# Mutating a minibinder against a GIY-YIG nuclease family protein

The target is a GIY-YIG nuclease family protein, or possibly one domain of it, from a Dehalococcoidia bacterium.

Target sequence: MKGSYVILIRLPKAQTITIGSLSDVYFPRGYYAYVGSALGGVESRLSHHLSRTKKRHWHIDYLLQKASITDIIIGESESRVECAIAQVLNSQFDSIPGFGSSDCRCPSHLFFTAEGKPMKSAIMKTLKSMAIPPKLIGLRGHQK

Starting binder sequence: GLKARVESLERQLRVARSGMALRRRTLREVQAEARRNGSSRKIRGAIRYIRMVLRYLKRRYARLTRELARARRAYAASQ

Structure prediction before any mutation:
């Protein structure tokens, strides 16, 4: 299906990761949300991100080598809405500037909080406000 | 409404302030590590990145401060 997805991530240890052409990026310890879209197919794109043997193509692929996915939220849509989601999250959460946003004017597609719950409820509300029913998938069994 | 905008800007300023505090602490820690153990390419990269993020957050904080002042005046005028 076409649409947007949000990967919820836990990074247990602060670290610097070399992210392809983005160079060295410092990641604080904490909880992250990555916003992406796949108009060519969300299932195929997520299968790639979840693969342990994947070629690292997107910025998120590098981070996922070091971090654990806790949940995925999927919003089926015929159009790309990931930048609209990112704009809402940027008003509420800290971010990793430059991450995942080379194709748009957003400052970042990767958000984080050092404390407390992941950004799950904010993402669920955002999708509902766009009339996009969110689909939540828990992935604790996929942690590395 | 006008009140909701003020509250949103106040929240964004708190987030930016907290983000700057975190990066200032982190920068001090990484610089201290560099002094103790030498400055590897990865350490230099981390320092450069953290400084870039601080510059971004400082500019964002200044912009949000101006926007909040405008929003507060508009809300007060609507009372």
């Amino acid at each position: 299906m076409k649409g947007s997805y949000v990967i919820l991530i836990r990074l247990p240890k602060a670290q610097t990761i070399t992210i392809g052409s983005l160079s060295d990026v410092y990641f604080p310890r904490g909880y992250y949300a990555y916003v992406g879209s796949a108009l060519g197919g969300v299932e195929s794109r997520l299968s790639h991100h979840l693969s342990r043997t994947k070629k690292r193509h997107w910025h998120i692929d590098y981070l996922l080598q070091k971090a654990s996915i806790t949940d995925i939220i999927i919003g089926e849509s015929e159009s790309r809405v990931e930048c609209a989601i990112a704009q809402v999250l940027n008003s509420q959460f800290d971010s990793i500037p430059g991450f995942g946003s080379s194709d748009c004017r957003c400052p970042s597609h990767l958000f984080f909080t050092a404390e407390g719950k992941p950004m799950k409820s904010a993402i669920m509300k955002t999708l509902k406000s766009m009339a996009i029913p969110p689909k939540l998938i828990g992935l604790r069994g996929h942690q590395k | 409404g006008l009140k909701a905008r003020v509250e949103s800007l106040e929240r964004q300023l708190r987030v930016a302030r907290s983000g700057m505090a975190l990066r200032r602490r982190t920068l001090r820690e990484v610089q201290a590590e560099a002094r103790r153990n030498g400055s590897s390419r990865k350490i230099r990269g981390a320092i450069r990145y953290i400084r870039m993020v601080l510059r971004y957050l400082k500019r964002r904080y200044a912009r949000l401060t101006r926007e909040l002042a405008r929003a507060r005046r508009a809300y007060a005028a609507s009372q």

All structures and changes in binding described here are computed predictions, not measurements.

## 1. Arg60Thr

Relative to the starting design, Arg60Thr is predicted to make the interaction with the target much weaker. Arg60, on the binder's second helix, hydrogen-bonds to the backbone of target Asn90. Threonine is probably too short to reach it, and the variant cannot be placed reliably on the target. The starting design remains the current lead.

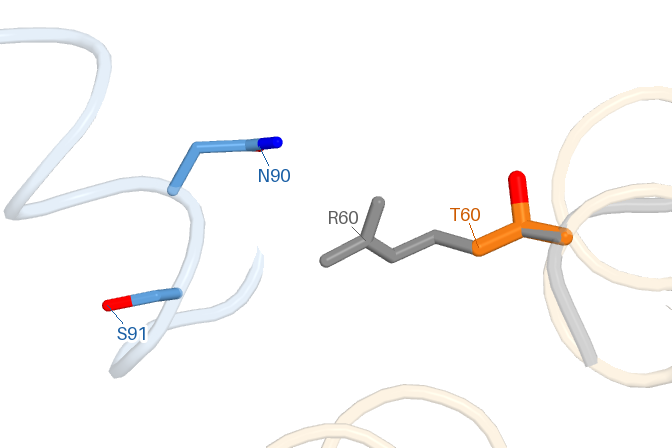
Arg60Thr overlaid on the earlier pose near target Asn90 and Ser91, with the old side chain gray, the new one orange and target residues blue. Here and below, any dashes link polar atoms that lie close in one sampled model; the text goes by what most predictions agree on, which may be fewer bonds.

## 2. Arg60Gln

Predicted affinity following Arg60Gln, with the current lead as reference, decreases sharply. Glutamine is longer than threonine and can donate hydrogen bonds, yet it too leaves the binding mode uncertain. The contact with target Asn90 may need arginine's full reach or its charge, so Arg60 stays.

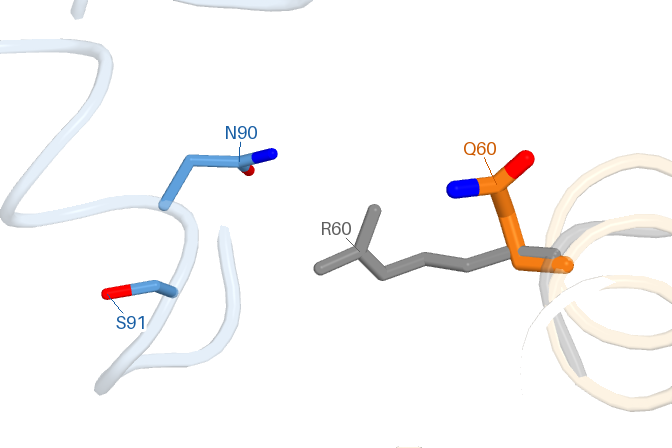
Arg60Gln overlaid on the earlier pose near target Asn90 and Ser91.

## 3. Val15Thr, Gly45Arg, Ala46His and Ile50Phe

With Val15Thr, Gly45Arg, Ala46His and Ile50Phe, the modelled interaction is greatly weakened against the current lead. In the lead, Val15 rests against target Phe93 and Asp94, Gly45 grazes target Asp24, Ala46 meets target Thr16 and Ile50 meets target Tyr26. The discarded variant, which has no dependable pose, adds polarity at the first site and bulk at the others. No single mutation can be blamed.

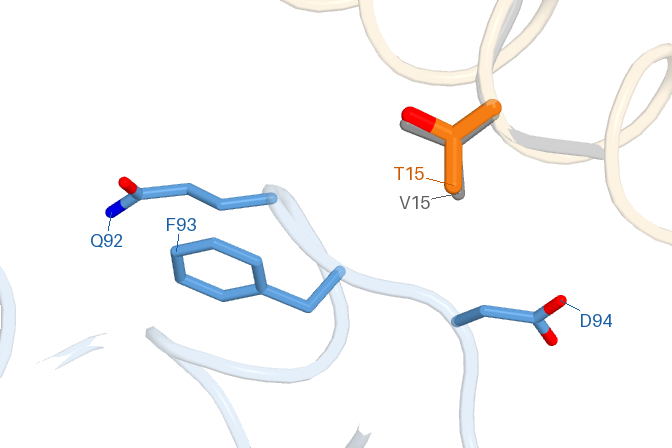
Val15Thr overlaid on the earlier pose near target Gln92, Phe93 and Asp94.

## 4. Gly45Leu

Upon Gly45Leu, the complex is predicted to form far less readily than with the current lead. Gly45, on the binder's second helix, only brushes target Asp24, and with leucine no clear arrangement emerges. A bulky hydrocarbon may crowd this strand or shield the carboxylate from water. Glycine is retained.

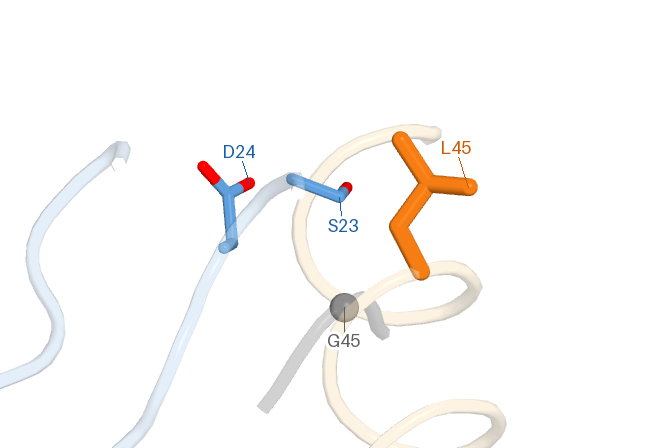
Gly45Leu with target Ser23 and Asp24.

## 5. Arg11Tyr

Relative to the current lead, Arg11Tyr makes the predicted interaction weaker. Arg11, on the binder's first helix, has only glancing contact with target Ser91 and Gln92. Tyrosine lies against Gln92 and hydrogen-bonds to its backbone, so the contacts do not explain the decline. An added hydrogen bond need not improve a design, and Arg11 stays.

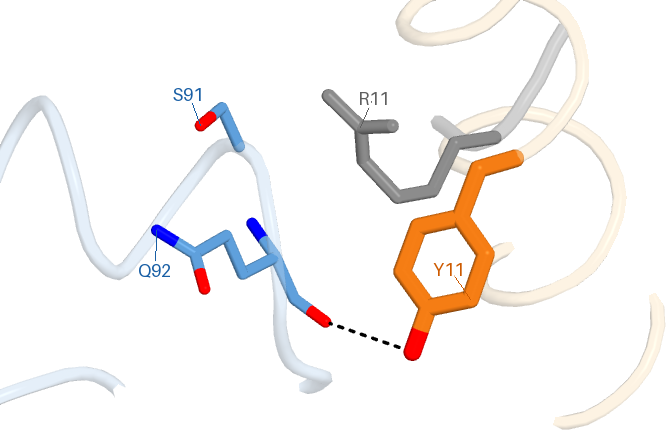
Arg11Tyr with target Ser91 and Gln92.

## 6. Arg11Tyr, Lys42Arg, Gly45Val and Ala46Val

Following Arg11Tyr, Lys42Arg, Gly45Val and Ala46Val, computed affinity falls far below that of the current lead, which is kept. In the lead, Lys42 hydrogen-bonds to the backbone of target Thr16, and both Lys42 and Ala46 lean on that residue. The variant has no trustworthy pose. Arg11Tyr alone costs less, suggesting further harm from the other mutations, perhaps because the branched valines crowd target Thr16 and Asp24.

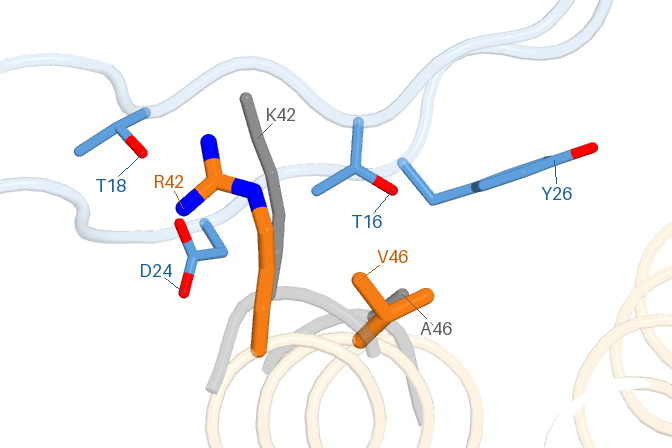
Lys42Arg and Ala46Val overlaid on the earlier pose near target Thr16, Thr18, Asp24 and Tyr26.

## 7. Leu22Ala

In the Leu22Ala variant, the predicted interaction is severely weakened compared with the current lead. Leu22, on the binder's first helix, nestles against target Pro28 and Phe112. Alanine's methyl group probably cannot cover these nonpolar rings, and the binder's position becomes uncertain. Leucine is retained.

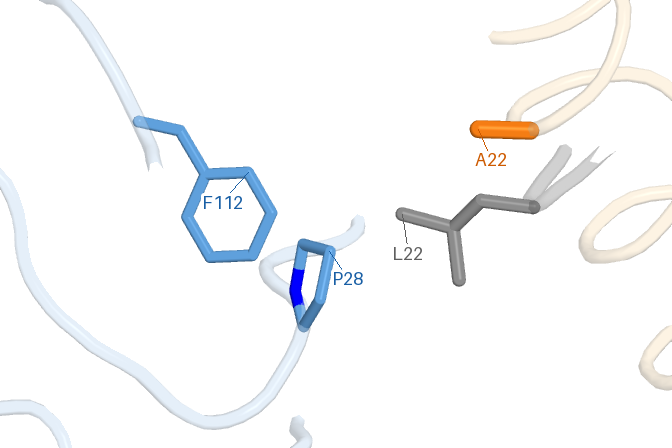
Leu22Ala with target Pro28 and Phe112.

## 8. Tyr49Lys

Upon Tyr49Lys, the complex is expected to form much less readily than with the current lead. Tyr49, on the binder's second helix, lies across target Val25 and Tyr26 and hydrogen-bonds to the backbone of target Pro97. Lysine yields no convincing complex and is dropped. A flexible, charged chain is probably a poor substitute for a flat ring on this largely nonpolar surface.

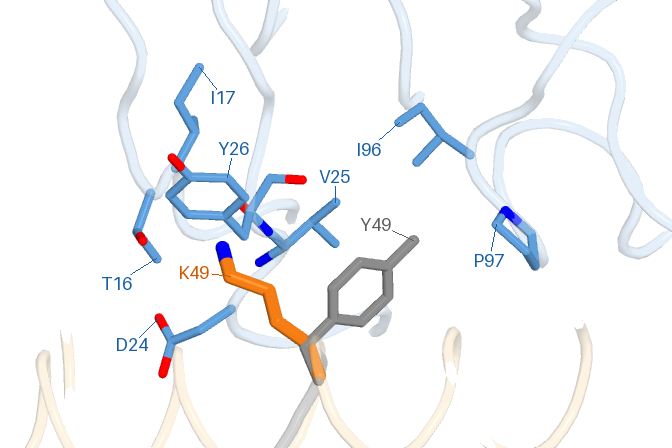
Tyr49Lys overlaid on the earlier pose near target Val25, Tyr26, Pro97 and their neighbors.

## 9. Arg23Lys

Relative to the current lead, Arg23Lys makes the modelled interaction far weaker. Arg23, on the binder's first helix, forms a salt bridge with target Asp94 and a hydrogen bond to the backbone of target Ser95. Lysine preserves the charge but gives no reliable pose. Arginine stays, its broad guanidinium group apparently better able to serve both partners at once.

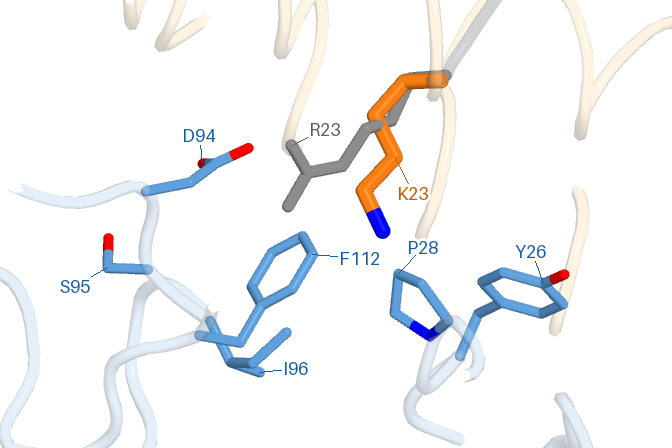
Arg23Lys overlaid on the earlier pose near target Asp94, Ser95 and their neighbors.

## 10. Thr26Asp

Predicted affinity following Thr26Asp, with the current lead as reference, drops steeply. The binder's Thr26, on its first helix, sits against the target's Tyr26. Aspartate leaves the docking unresolved and is not adopted. Stripping water from a carboxylate beside an aromatic ring is costly, which may account for the result.

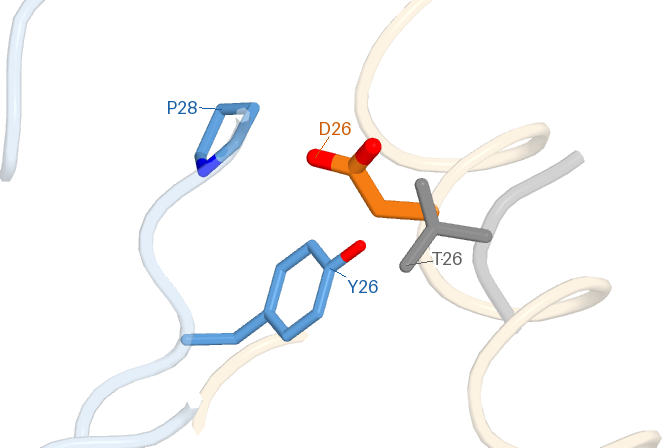
Binder mutation Thr26Asp with target Tyr26 and Pro28.

## 11. Val15Ile

In the Val15Ile variant, the predicted interaction is strengthened over the current lead. Val15, on the binder's first helix, touches target Phe93 and Asp94. Isoleucine keeps both contacts and also reaches target Gln92, so its extra carbon plausibly fills space where the target's helix gives way to a loop. This variant becomes the current lead.

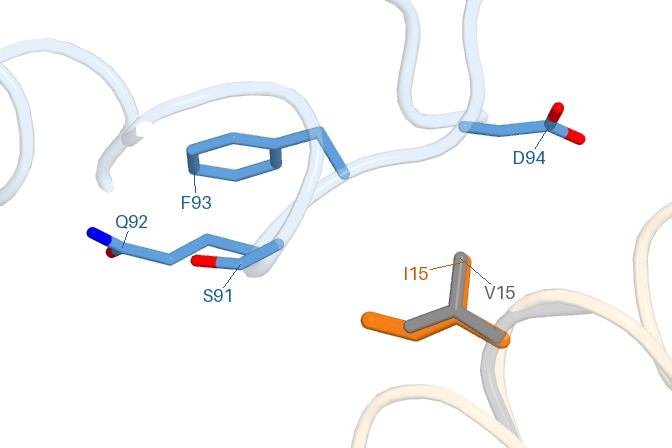
Val15Ile with target Ser91, Gln92, Phe93 and Asp94.

## 12. Gly19Ala

Upon Gly19Ala, the complex is predicted to form far less readily than with the current lead. Both glycine and alanine only skim target Asp94, but the binder's Ile15, one helical turn away, loses its contact with that residue. Even a methyl group may hold the first helix off the target's loop. Gly19 is kept.

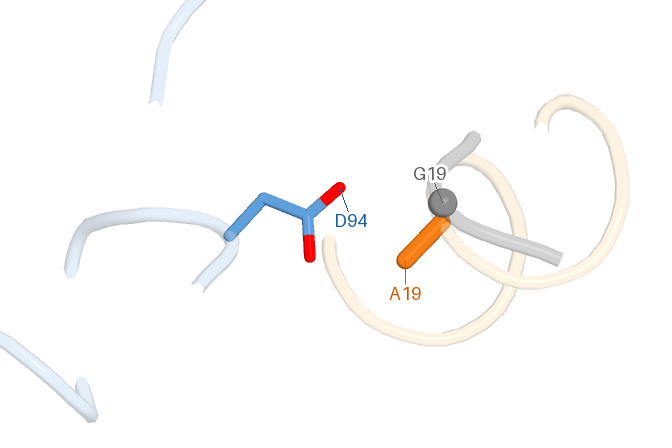
Gly19Ala with target Asp94.

## 13. Tyr49Trp

Relative to the current lead, Tyr49Trp is expected to make the interaction much weaker. Tryptophan is aromatic, but no well-defined complex results. Its larger ring system may not fit among target Val25, Tyr26 and Pro97, and it lacks the hydroxyl tyrosine offers to the backbone there. The lead is unchanged.

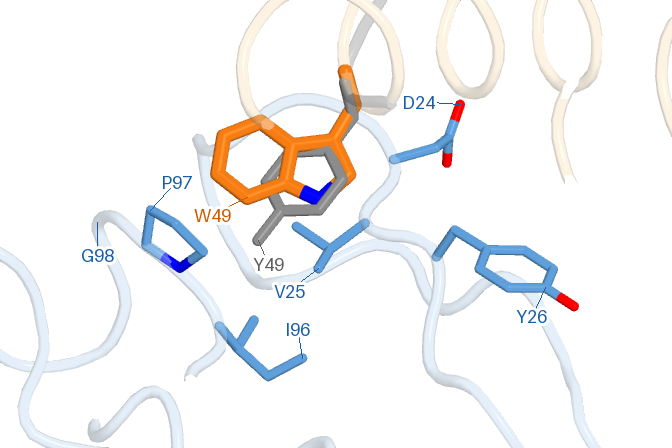
Tyr49Trp overlaid on the earlier pose near target Val25, Tyr26, Pro97 and their neighbors.

## 14. Leu22Ala, Lys42Tyr, Ala46Glu and Tyr49Gln

Following Leu22Ala, Lys42Tyr, Ala46Glu and Tyr49Gln, modelled affinity decreases greatly from that of the current lead. The variant cannot be positioned with confidence and is set aside. Leu22Ala, already very costly alone, could suffice to explain this. The others replace both binder residues touching target Thr16 and remove the ring over target Val25, but their separate effects are unknown.

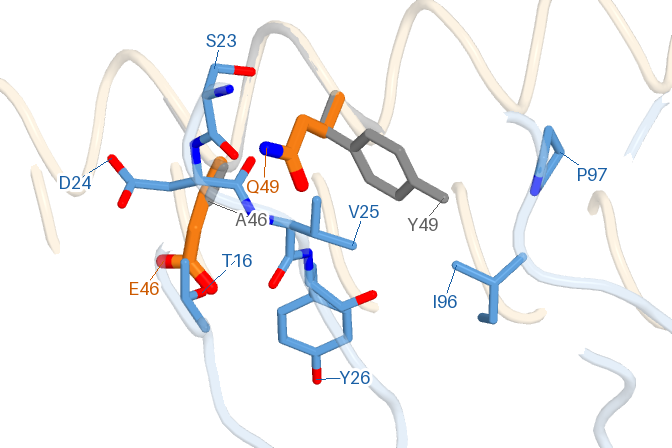
Tyr49Gln and Ala46Glu overlaid on the earlier pose near target Thr16, Asp24, Val25, Tyr26 and Pro97.

## 15. Arg11Gln, Ile15Glu, Thr26Val and Arg41Glu

With Arg11Gln, Ile15Glu, Thr26Val and Arg41Glu, the computed interaction is greatly weakened, and the current lead stands. In the lead, Ile15 touches target Asp94 and Arg41 lies just within reach of target Asp24, so both new glutamates could be repelled. The other mutations alter side chains facing target Ser91 and Tyr26. With no credible pose and several changes together, repulsion remains an inference.

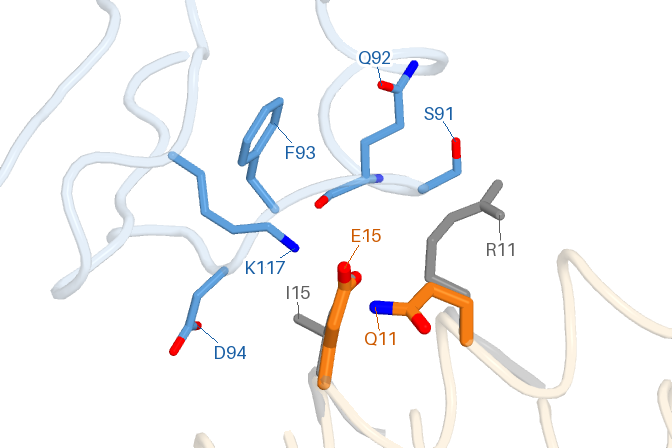
Ile15Glu and Arg11Gln overlaid on the earlier pose near target Ser91, Gln92, Phe93, Asp94 and Lys117.

## 16. Thr26Asn

Upon Thr26Asn, the complex is predicted to form more readily than with the current lead. Like threonine, asparagine rests on the target's Tyr26, and the binder's Ala46 now meets that residue too. Asparagine is nearly the same shape as aspartate, so their opposite outcomes suggest that this site accepts polarity but not negative charge. The variant becomes the current lead.

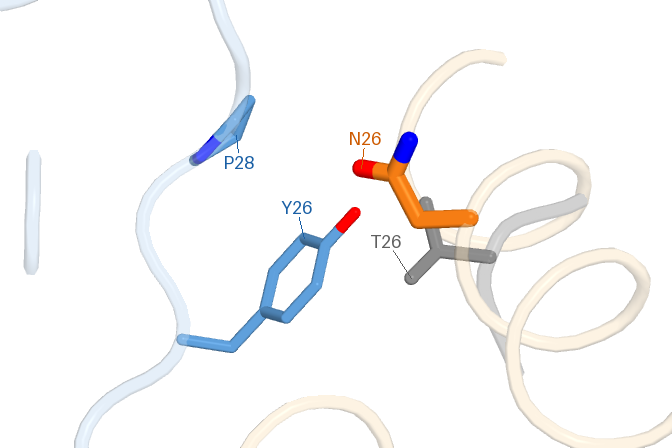
Binder mutation Thr26Asn with target Tyr26 and Pro28.

## 17. Ile15Val, Ile43Val, Ala46Gly and Tyr49His

Relative to the current lead, Ile15Val, Ile43Val, Ala46Gly and Tyr49His together make the predicted interaction stronger. His49 keeps the contact with target Val25 and hydrogen-bonds to the backbone of target Tyr26, giving up tyrosine's packing on Tyr26 and its bond to target Pro97. Gly46 only brushes target Thr16, Asp24 and Tyr26, whereas alanine pressed against Thr16 and Tyr26.

Val15 relinquishes target Gln92, the binder's Tyr56 loses target Pro107, and position 43 has no lasting target contact either way. Smaller side chains may let the second helix settle against the target's strands, but no mutation can be credited alone. All four pass into the new lead.

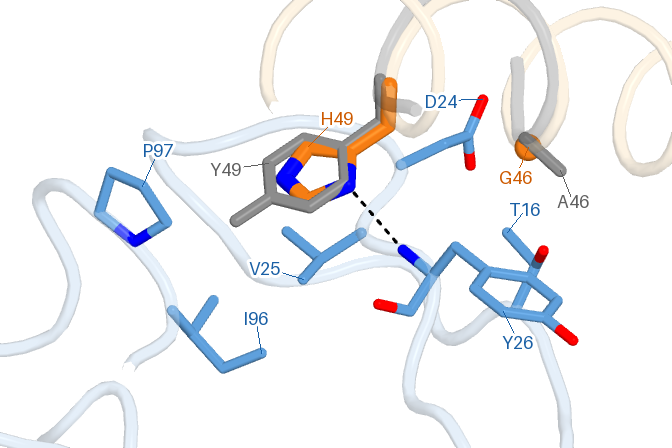
Tyr49His and Ala46Gly with target Thr16, Asp24, Val25, Tyr26, Ile96 and Pro97.

## 18. Val15Ala, Arg23Gln, Gly45Arg and Arg60Tyr

Following Val15Ala, Arg23Gln, Gly45Arg and Arg60Tyr, predicted affinity decreases sharply from that of the current lead. The variant shrinks the side chain facing target Phe93, removes the charge paired with target Asp94, adds bulk beside target Asp24 and replaces the arginine bonded to target Asn90. Any of these could contribute to its uncertain placement, and none is carried forward.

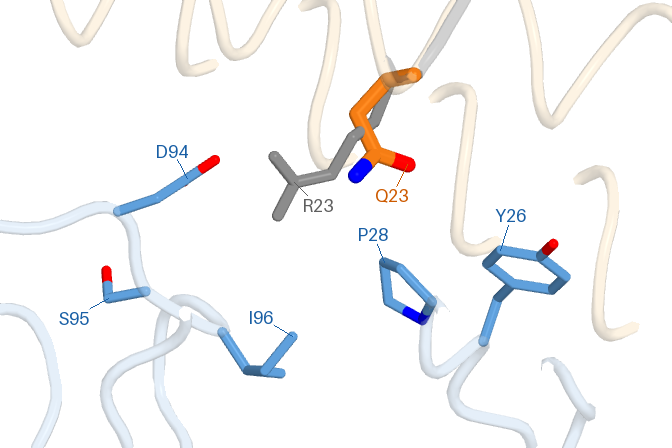
Arg23Gln overlaid on the earlier pose near target Asp94, Ser95 and their neighbors.

## The resulting design

The best design is variant 17, which differs from the start by Thr26Asn, Ile43Val, Ala46Gly and Tyr49His. It is predicted to bind far better than the starting design, with a confidently modelled interface.

Final binder sequence: GLKARVESLERQLRVARSGMALRRRNLREVQAEARRNGSSRKVRGGIRHIRMVLRYLKRRYARLTRELARARRAYAASQ

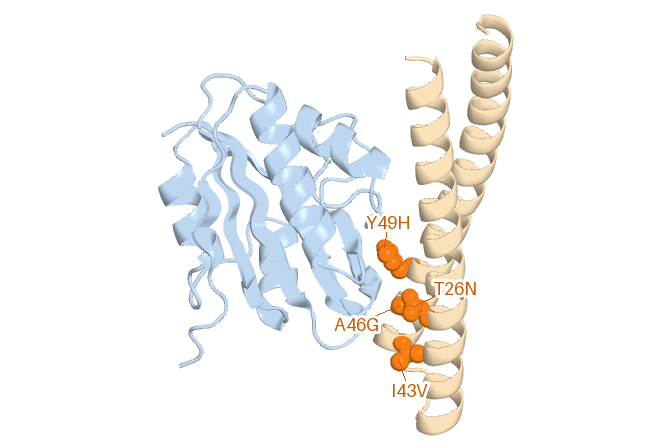
The whole final complex, with the target pale blue, the binder pale orange and side chains that differ from the start shown as orange spheres.

## What this target wants from a binder

On the binder's first helix, the predictions favor Arg23 for target Asp94 and Ser95, and Leu22 for target Pro28 and Phe112. Position 15 suits a branched nonpolar residue against target Phe93: isoleucine wins the direct comparison, although the best design has valine. Neutral Asn26 is favored against the target's Tyr26, which also contacts the binder's Val30 and Ile50. The binder's Gln12 rests on target Ser91.

On the second helix, the predictions favor Arg60 for the backbone of target Asn90, and a modest ring capable of hydrogen bonding at position 49: tyrosine, or histidine in combination with Gly46 and the accompanying mutations. In the final model, Arg41 forms a salt bridge with target Asp24 and a hydrogen bond to target Thr18, Lys42 lies on target Thr16, and Val53 and Tyr56 cover target Pro97. These last contacts are not tested individually.

The predictions argue against enlarging the binder's Gly19 or Gly45, trimming Leu22, replacing Arg23 or Arg60, and placing tyrosine at position 11, aspartate at 26, or lysine or tryptophan at 49. Larger residues at 46 also look unfavorable, although that evidence comes only from combined mutations.